Mutations in an antibody Fv modelled against a fungal RlpA-like protein

The site posed a problem of mixed chemistry: a binder had to cover tyrosines, small apolar residues and glycine-rich loops while accommodating both acidic and basic side chains. The target was an RlpA-like double-psi beta-barrel domain-containing protein from Agaricomycetes. All structures and outcomes here were predicted by computation, and none was tested experimentally.

Target: MYALNAFFLFFVSMLVSGYAAPIRGGTGEATYYATGLGACGGVSHNTDFIVAVSLPIFNGFPGAGKNSNKNPICGKKLTAHYQGKDVTVTVVDSCPGCAKNDIDLSPSAFEKLAPLGKGRLSGVKWTLG

Starting Fv: VH: EVQLVESGGGLVQPKGSLKLSCAASGFFFRYQEMNWVRQAPGKGLEWVARIEKKARLSVTYYADSVKDRFTISRDDSQSMLYLQMNNLKTEDTAMYYCVRVVPYYWGQGTSVTVSS VL: DIQMTQSPASLSASVGETVTITCRASGNVFGLLAWFQQKQGKSPQLLVYNANNLGDGVPSRFSGSGSGTQYSLKINSLQPEDFGSYYCQHSFKLPSTFGGGTKLEIK

A model of the two together, with the target as the first chain:
Amino acid sequence: MYALNAFFLFFVSMLVSGYAAPIRGGTGEATYYATGLGACGGVSHNTDFIVAVSLPIFNGFPGAGKNSNKNPICGKKLTAHYQGKDVTVTVVDSCPGCAKNDIDLSPSAFEKLAPLGKGRLSGVKWTLG
Amino acid sequence: EVQLVESGGGLVQPKGSLKLSCAASGFFFRYQEMNWVRQAPGKGLEWVARIEKKARLSVTYYADSVKDRFTISRDDSQSMLYLQMNNLKTEDTAMYYCVRVVPYYWGQGTSVTVSS
Amino acid sequence: DIQMTQSPASLSASVGETVTITCRASGNVFGLLAWFQQKQGKSPQLLVYNANNLGDGVPSRFSGSGSGTQYSLKINSLQPEDFGSYYCQHSFKLPSTFGGGTKLEIK
Repeated sequence: MYALNAFFLFFVSMLVSGYAAPIRGGTGEATYYATGLGACGGVSHNTDFIVAVSLPIFNGFPGAGKNSNKNPICGKKLTAHYQGKDVTVTVVDSCPGCAKNDIDLSPSAFEKLAPLGKGRLSGVKWTLG
Repeated sequence: EVQLVESGGGLVQPKGSLKLSCAASGFFFRYQEMNWVRQAPGKGLEWVARIEKKARLSVTYYADSVKDRFTISRDDSQSMLYLQMNNLKTEDTAMYYCVRVVPYYWGQGTSVTVSS
Repeated sequence: DIQMTQSPASLSASVGETVTITCRASGNVFGLLAWFQQKQGKSPQLLVYNANNLGDGVPSRFSGSGSGTQYSLKINSLQPEDFGSYYCQHSFKLPSTFGGGTKLEIK
């Protein structure tokens, strides 16, 4: 029976995914919103450097449970890149209407990437970690 | 240049209806949260209604004084915000402002008078 | 619901004076508070957001402060164009209520 080898391959796959693969990330659209009480339980201001991520990212994060305030993604750093500019933000919220890889930034964080008048940025690459 | 232009105000009898419009330009309306705020003659400001952007599921909220009578809505393809006002009362007499929440921007207002 | 109590309701001051307008919230609004100026016959305009951040193009003689339930707008060295009404508004939760307003008259 190949059960021991299957278990070994499962561990190697998890280790390779955790060590060799890029830290969780994606490419999507970035917008901004009026911040306040977030899914992580804290209150954020438009001048903070924070982000709301999609429900697939928020609820799918390893260790996520029923209490959104205790989601392990809460407090994680996310770095967004757009046309040679970067901003590092803290995950504090979820965005129920966002596509999987879209992010909703605080206005000050968005402004590090582009003027607010742009409204939406396409091709924003981001990583968690 | 950012503009918010309200229209649709006027004189209406009690229990009547009006639909206010707000035409947005100079920014991408579909990505913005929006409010209606009113000001009765000689009085202060009163928040009336809010609509979230599509990424926040376009959820709507109402002040208790207008709940079940007023409906806020949006047409993102036309960059329009609306306020359907039904069963109007004299206390609804006010200047009605369309307001973008972030960054804050106020339209010029449209006047609604509810009088017999 | 959070109620905003704004004081004073009216205020007279001379050009060059410093005035302070206050708003008290019936519950913590966590600094999610804006100040607006409304000149006679005009729509309101943003002065301060998030308690202490000046809006674009707002003169530095305006400043906001406060936290929790207590917030203030200070106007240093009053100018003739500062005449008008001032309102605070919280945005912590809905309803997003305004203070009752302060009418500033220049002596």

Numbering runs sequentially along each chain. Antibody residues are marked heavy or light; all others belong to the target. Each candidate was made from, and compared with, the working design, the best up to that point.

(1) Arginine went in place of heavy Tyr31, Glu33 and Lys53, and leucine in place of light Phe30. Heavy Tyr31 had touched Thr31, Gly119 and Arg120; heavy Glu33, Tyr33; heavy Lys53, Asp104 and the Tyr32 backbone; and light Phe30, Val43 and His45. The candidate was a far poorer predicted binder and could not be placed reliably. Added positive charge near Arg120 may have contributed.

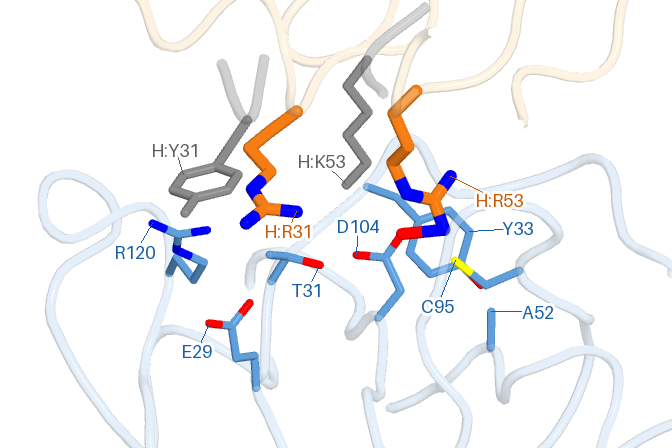
Arginine in place of heavy Tyr31 and Lys53 near Thr31, Asp104 and Arg120, with old side chains gray, new ones orange and target residues blue. Only one of the repeated predictions is pictured each time, with dashes for its possible hydrogen bonds; some don't hold up in repeat predictions, and the text doesn't count them.

(2) Tyrosine was put in place of light Phe30, which lay against Val43, and threonine in place of light Asn53, which grazed Thr47. Predicted binding was essentially unchanged, and neither was kept. The contacts persisted, including the backbone hydrogen bond from light 30 to His45, suggesting that either aromatic ring served.

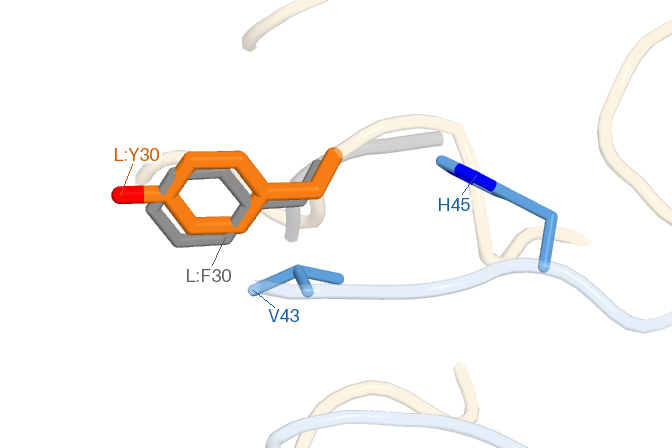
Tyrosine in place of light Phe30, beside Val43 and His45.

(3) This candidate had lysine in place of heavy Phe28, which rested on Lys118, and valine in place of light Leu32, which covered Val43 and His45. The calculation strongly disfavored it and gave no dependable pose. Repulsion between lysines or valine's shorter reach could have been responsible.

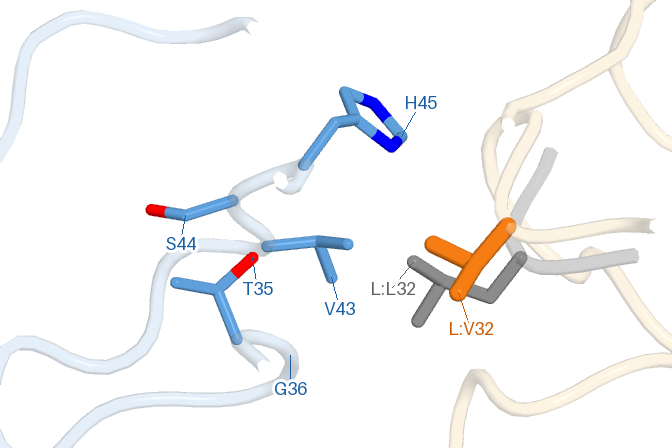
Valine in place of light Leu32, near Val43, Ser44 and His45.

(4) Valine was set in place of heavy Leu57, which met Pro96 and Gly97. Isoleucine, alanine and tyrosine went in place of light Phe30, Leu32 and Phe92, respectively, all neighbors of Val43. A much weaker binder was expected, and its position was uncertain. Three side chains had shrunk, possibly leaving two apolar patches poorly covered.

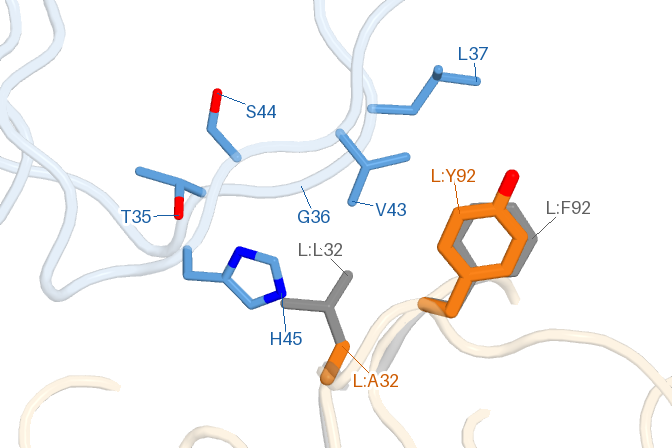
Alanine in place of light Leu32 and tyrosine in place of light Phe92, overlaid on the earlier pose near Leu37, Val43 and His45.

(5) The mutations were tyrosine in place of heavy Phe28, tryptophan in place of heavy Arg56, threonine in place of heavy Val101 and lysine in place of heavy Pro103. The old residues had touched Lys118, Tyr33, Ala34 (lightly) and Leu116, respectively, and the arginine had formed salt bridges with Asp93 and Asp104. Together they were predicted to boost binding, and this became the working design. The tryptophan packed against Tyr33, Ala52, Cys95 and Pro96 and hydrogen-bonded to Asp104. Heavy Tyr28 stayed on Lys118, heavy Thr101 settled onto Ala34, and heavy Lys103 only brushed Leu116. The indole's broad packing may have outweighed the lost salt bridges, though its share was not isolated.

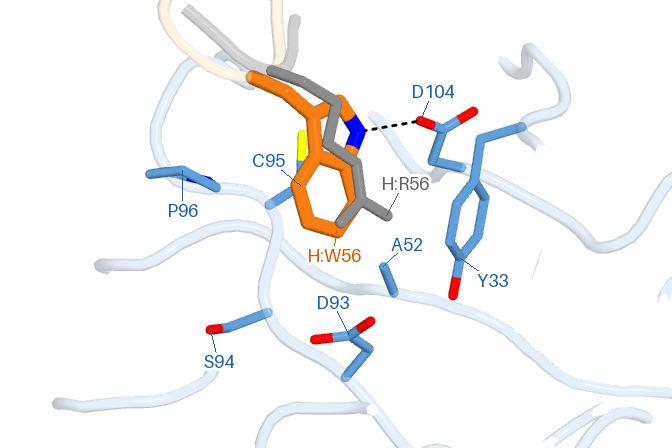
Tryptophan in place of heavy Arg56, among Tyr33, Ala52, Asp93, Cys95, Pro96 and Asp104.

(6) Leucine went in place of heavy Tyr31, which touched Thr31 and hydrogen-bonded to Arg120, and aspartate in place of light Leu94, which had no lasting contact. The result was a far better predicted binder, and both were carried forward. Heavy Leu31 lay against Gly119, while light Asp94 remained off the target. Heavy Glu33 lost its packing on Tyr33, and light Asn50 a hydrogen bond to Thr47. These contacts did not explain the gain.

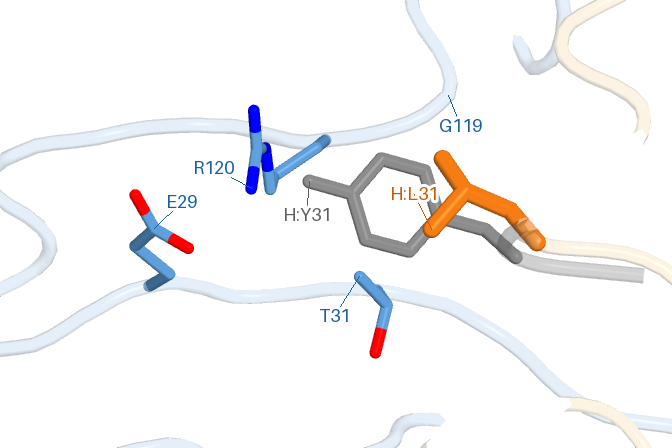
Leucine in place of heavy Tyr31, near Thr31, Gly119 and Arg120.

(7) Lysine in place of light Gly31, which skimmed His45, accompanied glutamine in place of light Tyr49, a framework residue resting on Thr47. The calculation disfavored the pair. Neither new side chain held a contact, so losing the ring against Thr47 was a plausible cost.

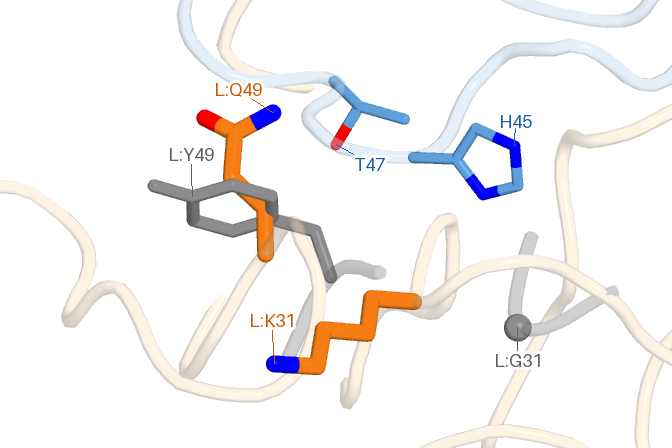
Glutamine in place of light Tyr49 and lysine in place of light Gly31, near His45 and Thr47.

(8) Arginine and phenylalanine were put in place of heavy Lys53 and Leu57, and serine and glycine in place of light Leu32 and Asn53. The heavy residues had engaged Tyr32, Asp104, Pro96 and Gly97; the light ones, Val43, His45 and, faintly, Thr47. The mutations were predicted to diminish binding sharply, leaving no credible pose. Bulkier heavy side chains may have fitted badly, or serine may have left Val43 uncovered.

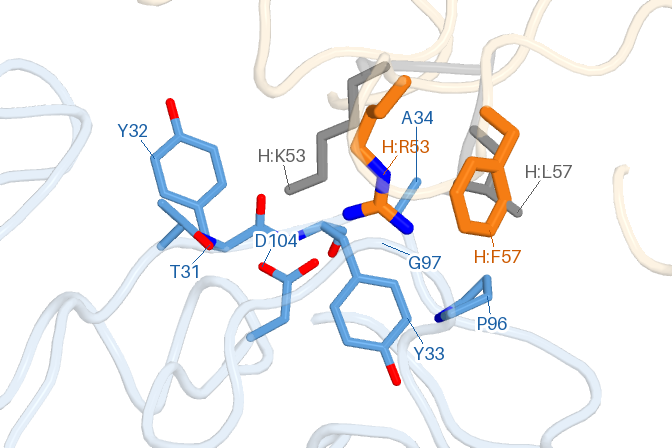
Arginine in place of heavy Lys53 and phenylalanine in place of heavy Leu57, overlaid on the earlier pose near Tyr32, Pro96, Gly97 and Asp104.

(9) Tyrosine went in place of heavy Ser58, which made no steady contact, and threonine in place of light Asn50, which lay against His45. This candidate was expected to be a stronger binder and became the working design. Light Thr50 still met His45 and heavy Tyr58 gained no partner, leaving the improvement unexplained.

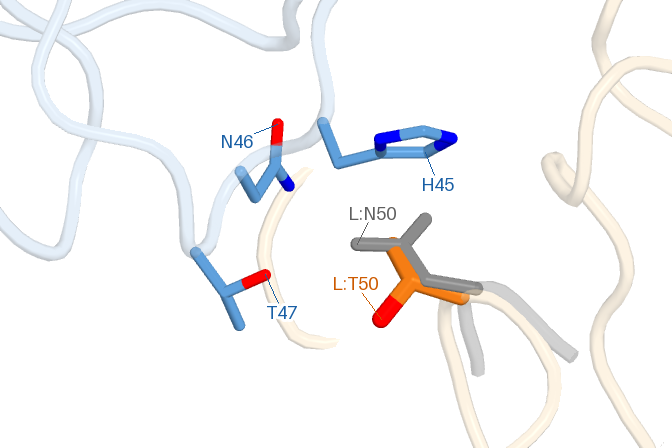
Threonine in place of light Asn50, beside His45, Asn46 and Thr47.

(10) Leucine in place of heavy Arg100, at the edge of Tyr32, was combined with aspartate in place of light Leu32, on Val43 and His45. Predicted binding fell steeply, and the arrangement of the complex was unresolved. A carboxylate probably suited the apolar Val43 poorly, although the arginine's loss could also have mattered.

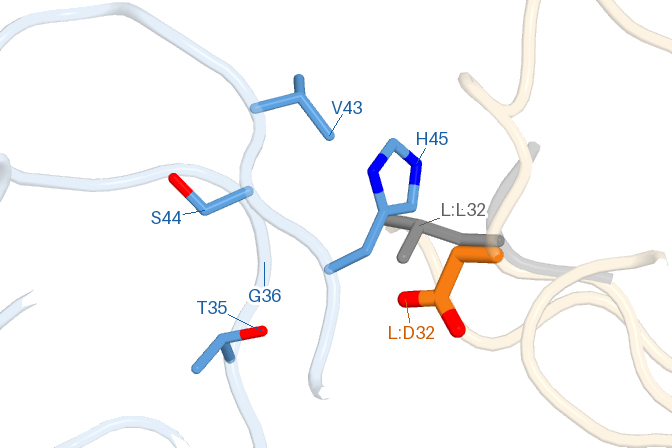
Aspartate in place of light Leu32, overlaid on the earlier pose near Val43 and His45.

(11) Two starting residues returned: tyrosine in place of heavy Leu31, on Gly119, and arginine in place of heavy Trp56, on the patch around Tyr33 and Pro96. This was a poorer predicted binder. The tyrosine's hydrogen bond to Arg120 and both arginine salt bridges reappeared, and heavy Arg30 no longer sat near Arg120. Those apparent gains seemingly could not replace the apolar packing of the leucine and tryptophan, considered together.

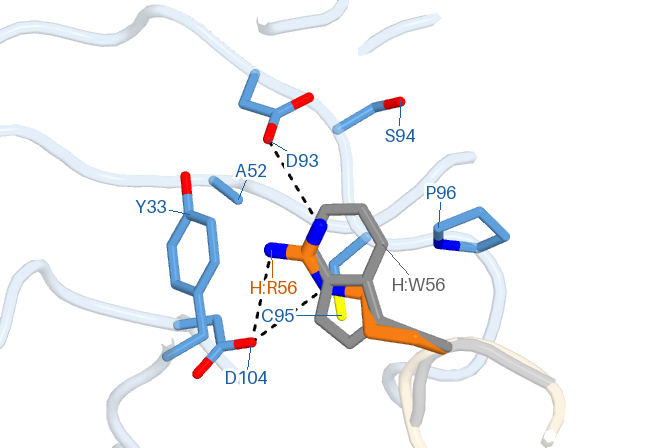
Arginine in place of heavy Trp56, near Tyr33, Asp93, Pro96 and Asp104.

(12) Glycine was set in place of heavy Arg30, close to the like-charged Arg120, and phenylalanine in place of heavy Ala55, whose backbone hydrogen-bonded to that of Gly97. A weaker binder was expected. The charge pairing vanished, and the phenylalanine kept the hydrogen bond while packing on Thr31, Cys95, Gly97 and Cys98. The contacts thus offered no explanation; glycine may have loosened its loop.

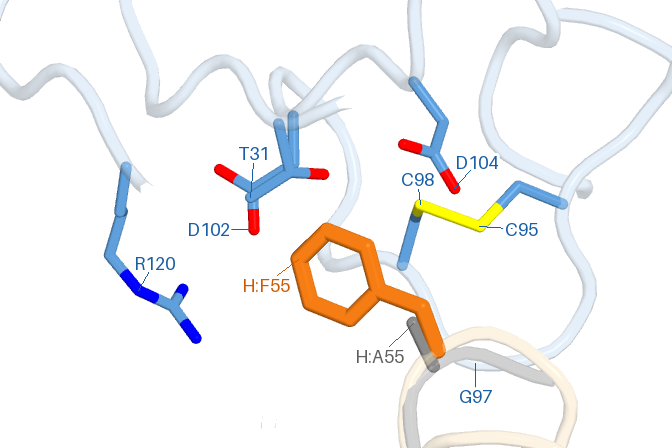
Phenylalanine in place of heavy Ala55, near Thr31, Cys95, Gly97 and Cys98.

(13) Aspartate went in place of heavy Glu33, which now just reached Ala34, and glycine in place of heavy Ala55, the partner of Gly97. These were predicted to diminish binding. The shorter acid lost contact, while the backbone hydrogen bond survived. Added flexibility at the glycine was one possible cost.

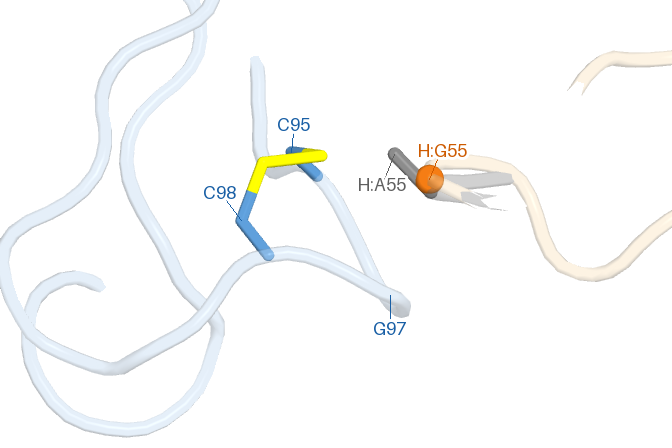
Glycine in place of heavy Ala55, beside Cys95, Gly97 and Cys98.

(14) Tyrosine and leucine were put in place of heavy Lys54 and Ala55, both at Gly97, the lysine only marginally. Histidine went in place of heavy Thr101, on Ala34, and glycine in place of light Thr50, on His45. The candidate was heavily disfavored by the calculation and had no trustworthy pose. Crowding at Ala34 or Gly97 was conceivable, as was lost packing on His45.

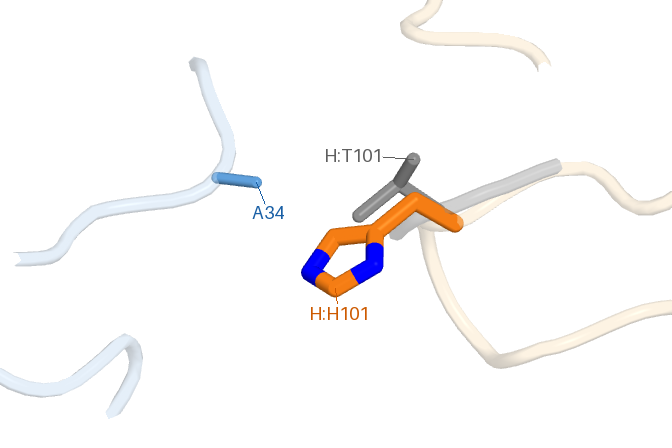
Histidine in place of heavy Thr101, overlaid on the earlier pose beside Ala34.

(15) Asparagine in place of heavy Leu57, on Pro96 and Gly97, came with leucine in place of heavy Val102, on Tyr32 and Ala34. This was a much poorer predicted binder, with no convincing placement. An amide may have matched the proline poorly, or the longer leucine may have lacked room.

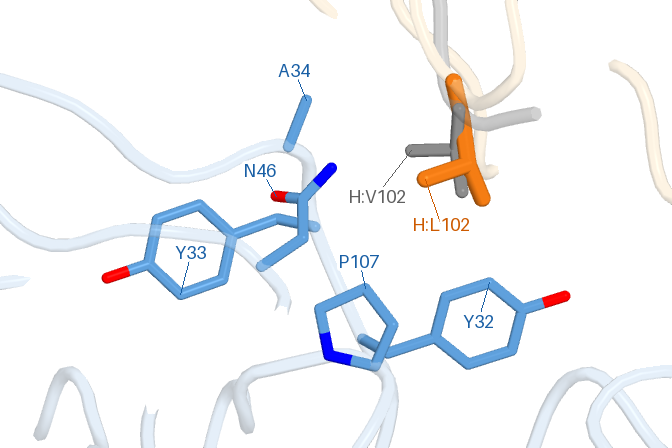
Leucine in place of heavy Val102, near Tyr32, Tyr33 and Ala34.

The best design overall was candidate 9, which included the mutations of candidates 5 and 6. It was a far better predicted binder than the starting Fv, and its interface was modelled with confidence.

Final Fv: VH: EVQLVESGGGLVQPKGSLKLSCAASGFYFRLQEMNWVRQAPGKGLEWVARIEKKAWLYVTYYADSVKDRFTISRDDSQSMLYLQMNNLKTEDTAMYYCVRTVKYYWGQGTSVTVSS VL: DIQMTQSPASLSASVGETVTITCRASGNVFGLLAWFQQKQGKSPQLLVYTANNLGDGVPSRFSGSGSGTQYSLKINSLQPEDFGSYYCQHSFKDPSTFGGGTKLEIK

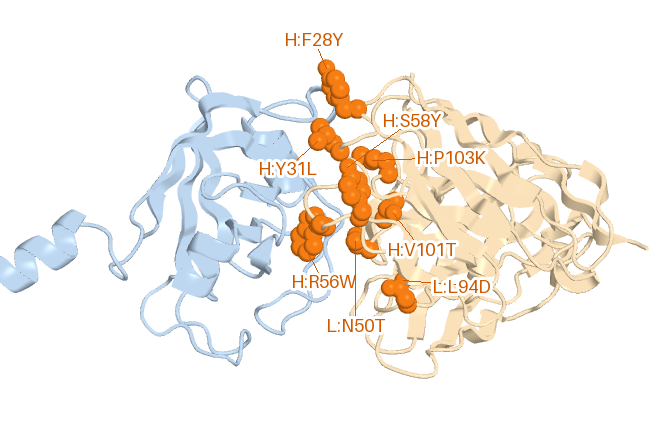
The final complex, with the target pale blue, the binder pale orange and side chains differing from the start as orange spheres.

The predictions favored apolar packing anchored by a few polar bonds. On the heavy chain, this meant tryptophan at 56 against Tyr33, Pro96 and Asp104, leucine at 31 on Gly119, and an aromatic ring at 28 on Lys118. Heavy Gln32 bonded to Tyr32, heavy Lys53 paired with Asp104, and heavy Ala55 held the Gly97 backbone. Heavy Leu57 covered Pro96, and compact heavy Thr101 and Val102 met Ala34. On the light chain, Val43 and His45 called for phenylalanine or tyrosine at 30 and leucine at 32, supported by light Phe92 and Thr50, with light Tyr49 on Thr47.

The calculation disfavored every candidate with a smaller or polar residue at light 32, arginine at heavy 53, or a replacement for heavy Ala55 or Leu57. These mutations always came with others, so the individual preferences remained inferences. Extra salt bridges or wider contact did not by themselves ensure a better predicted binder.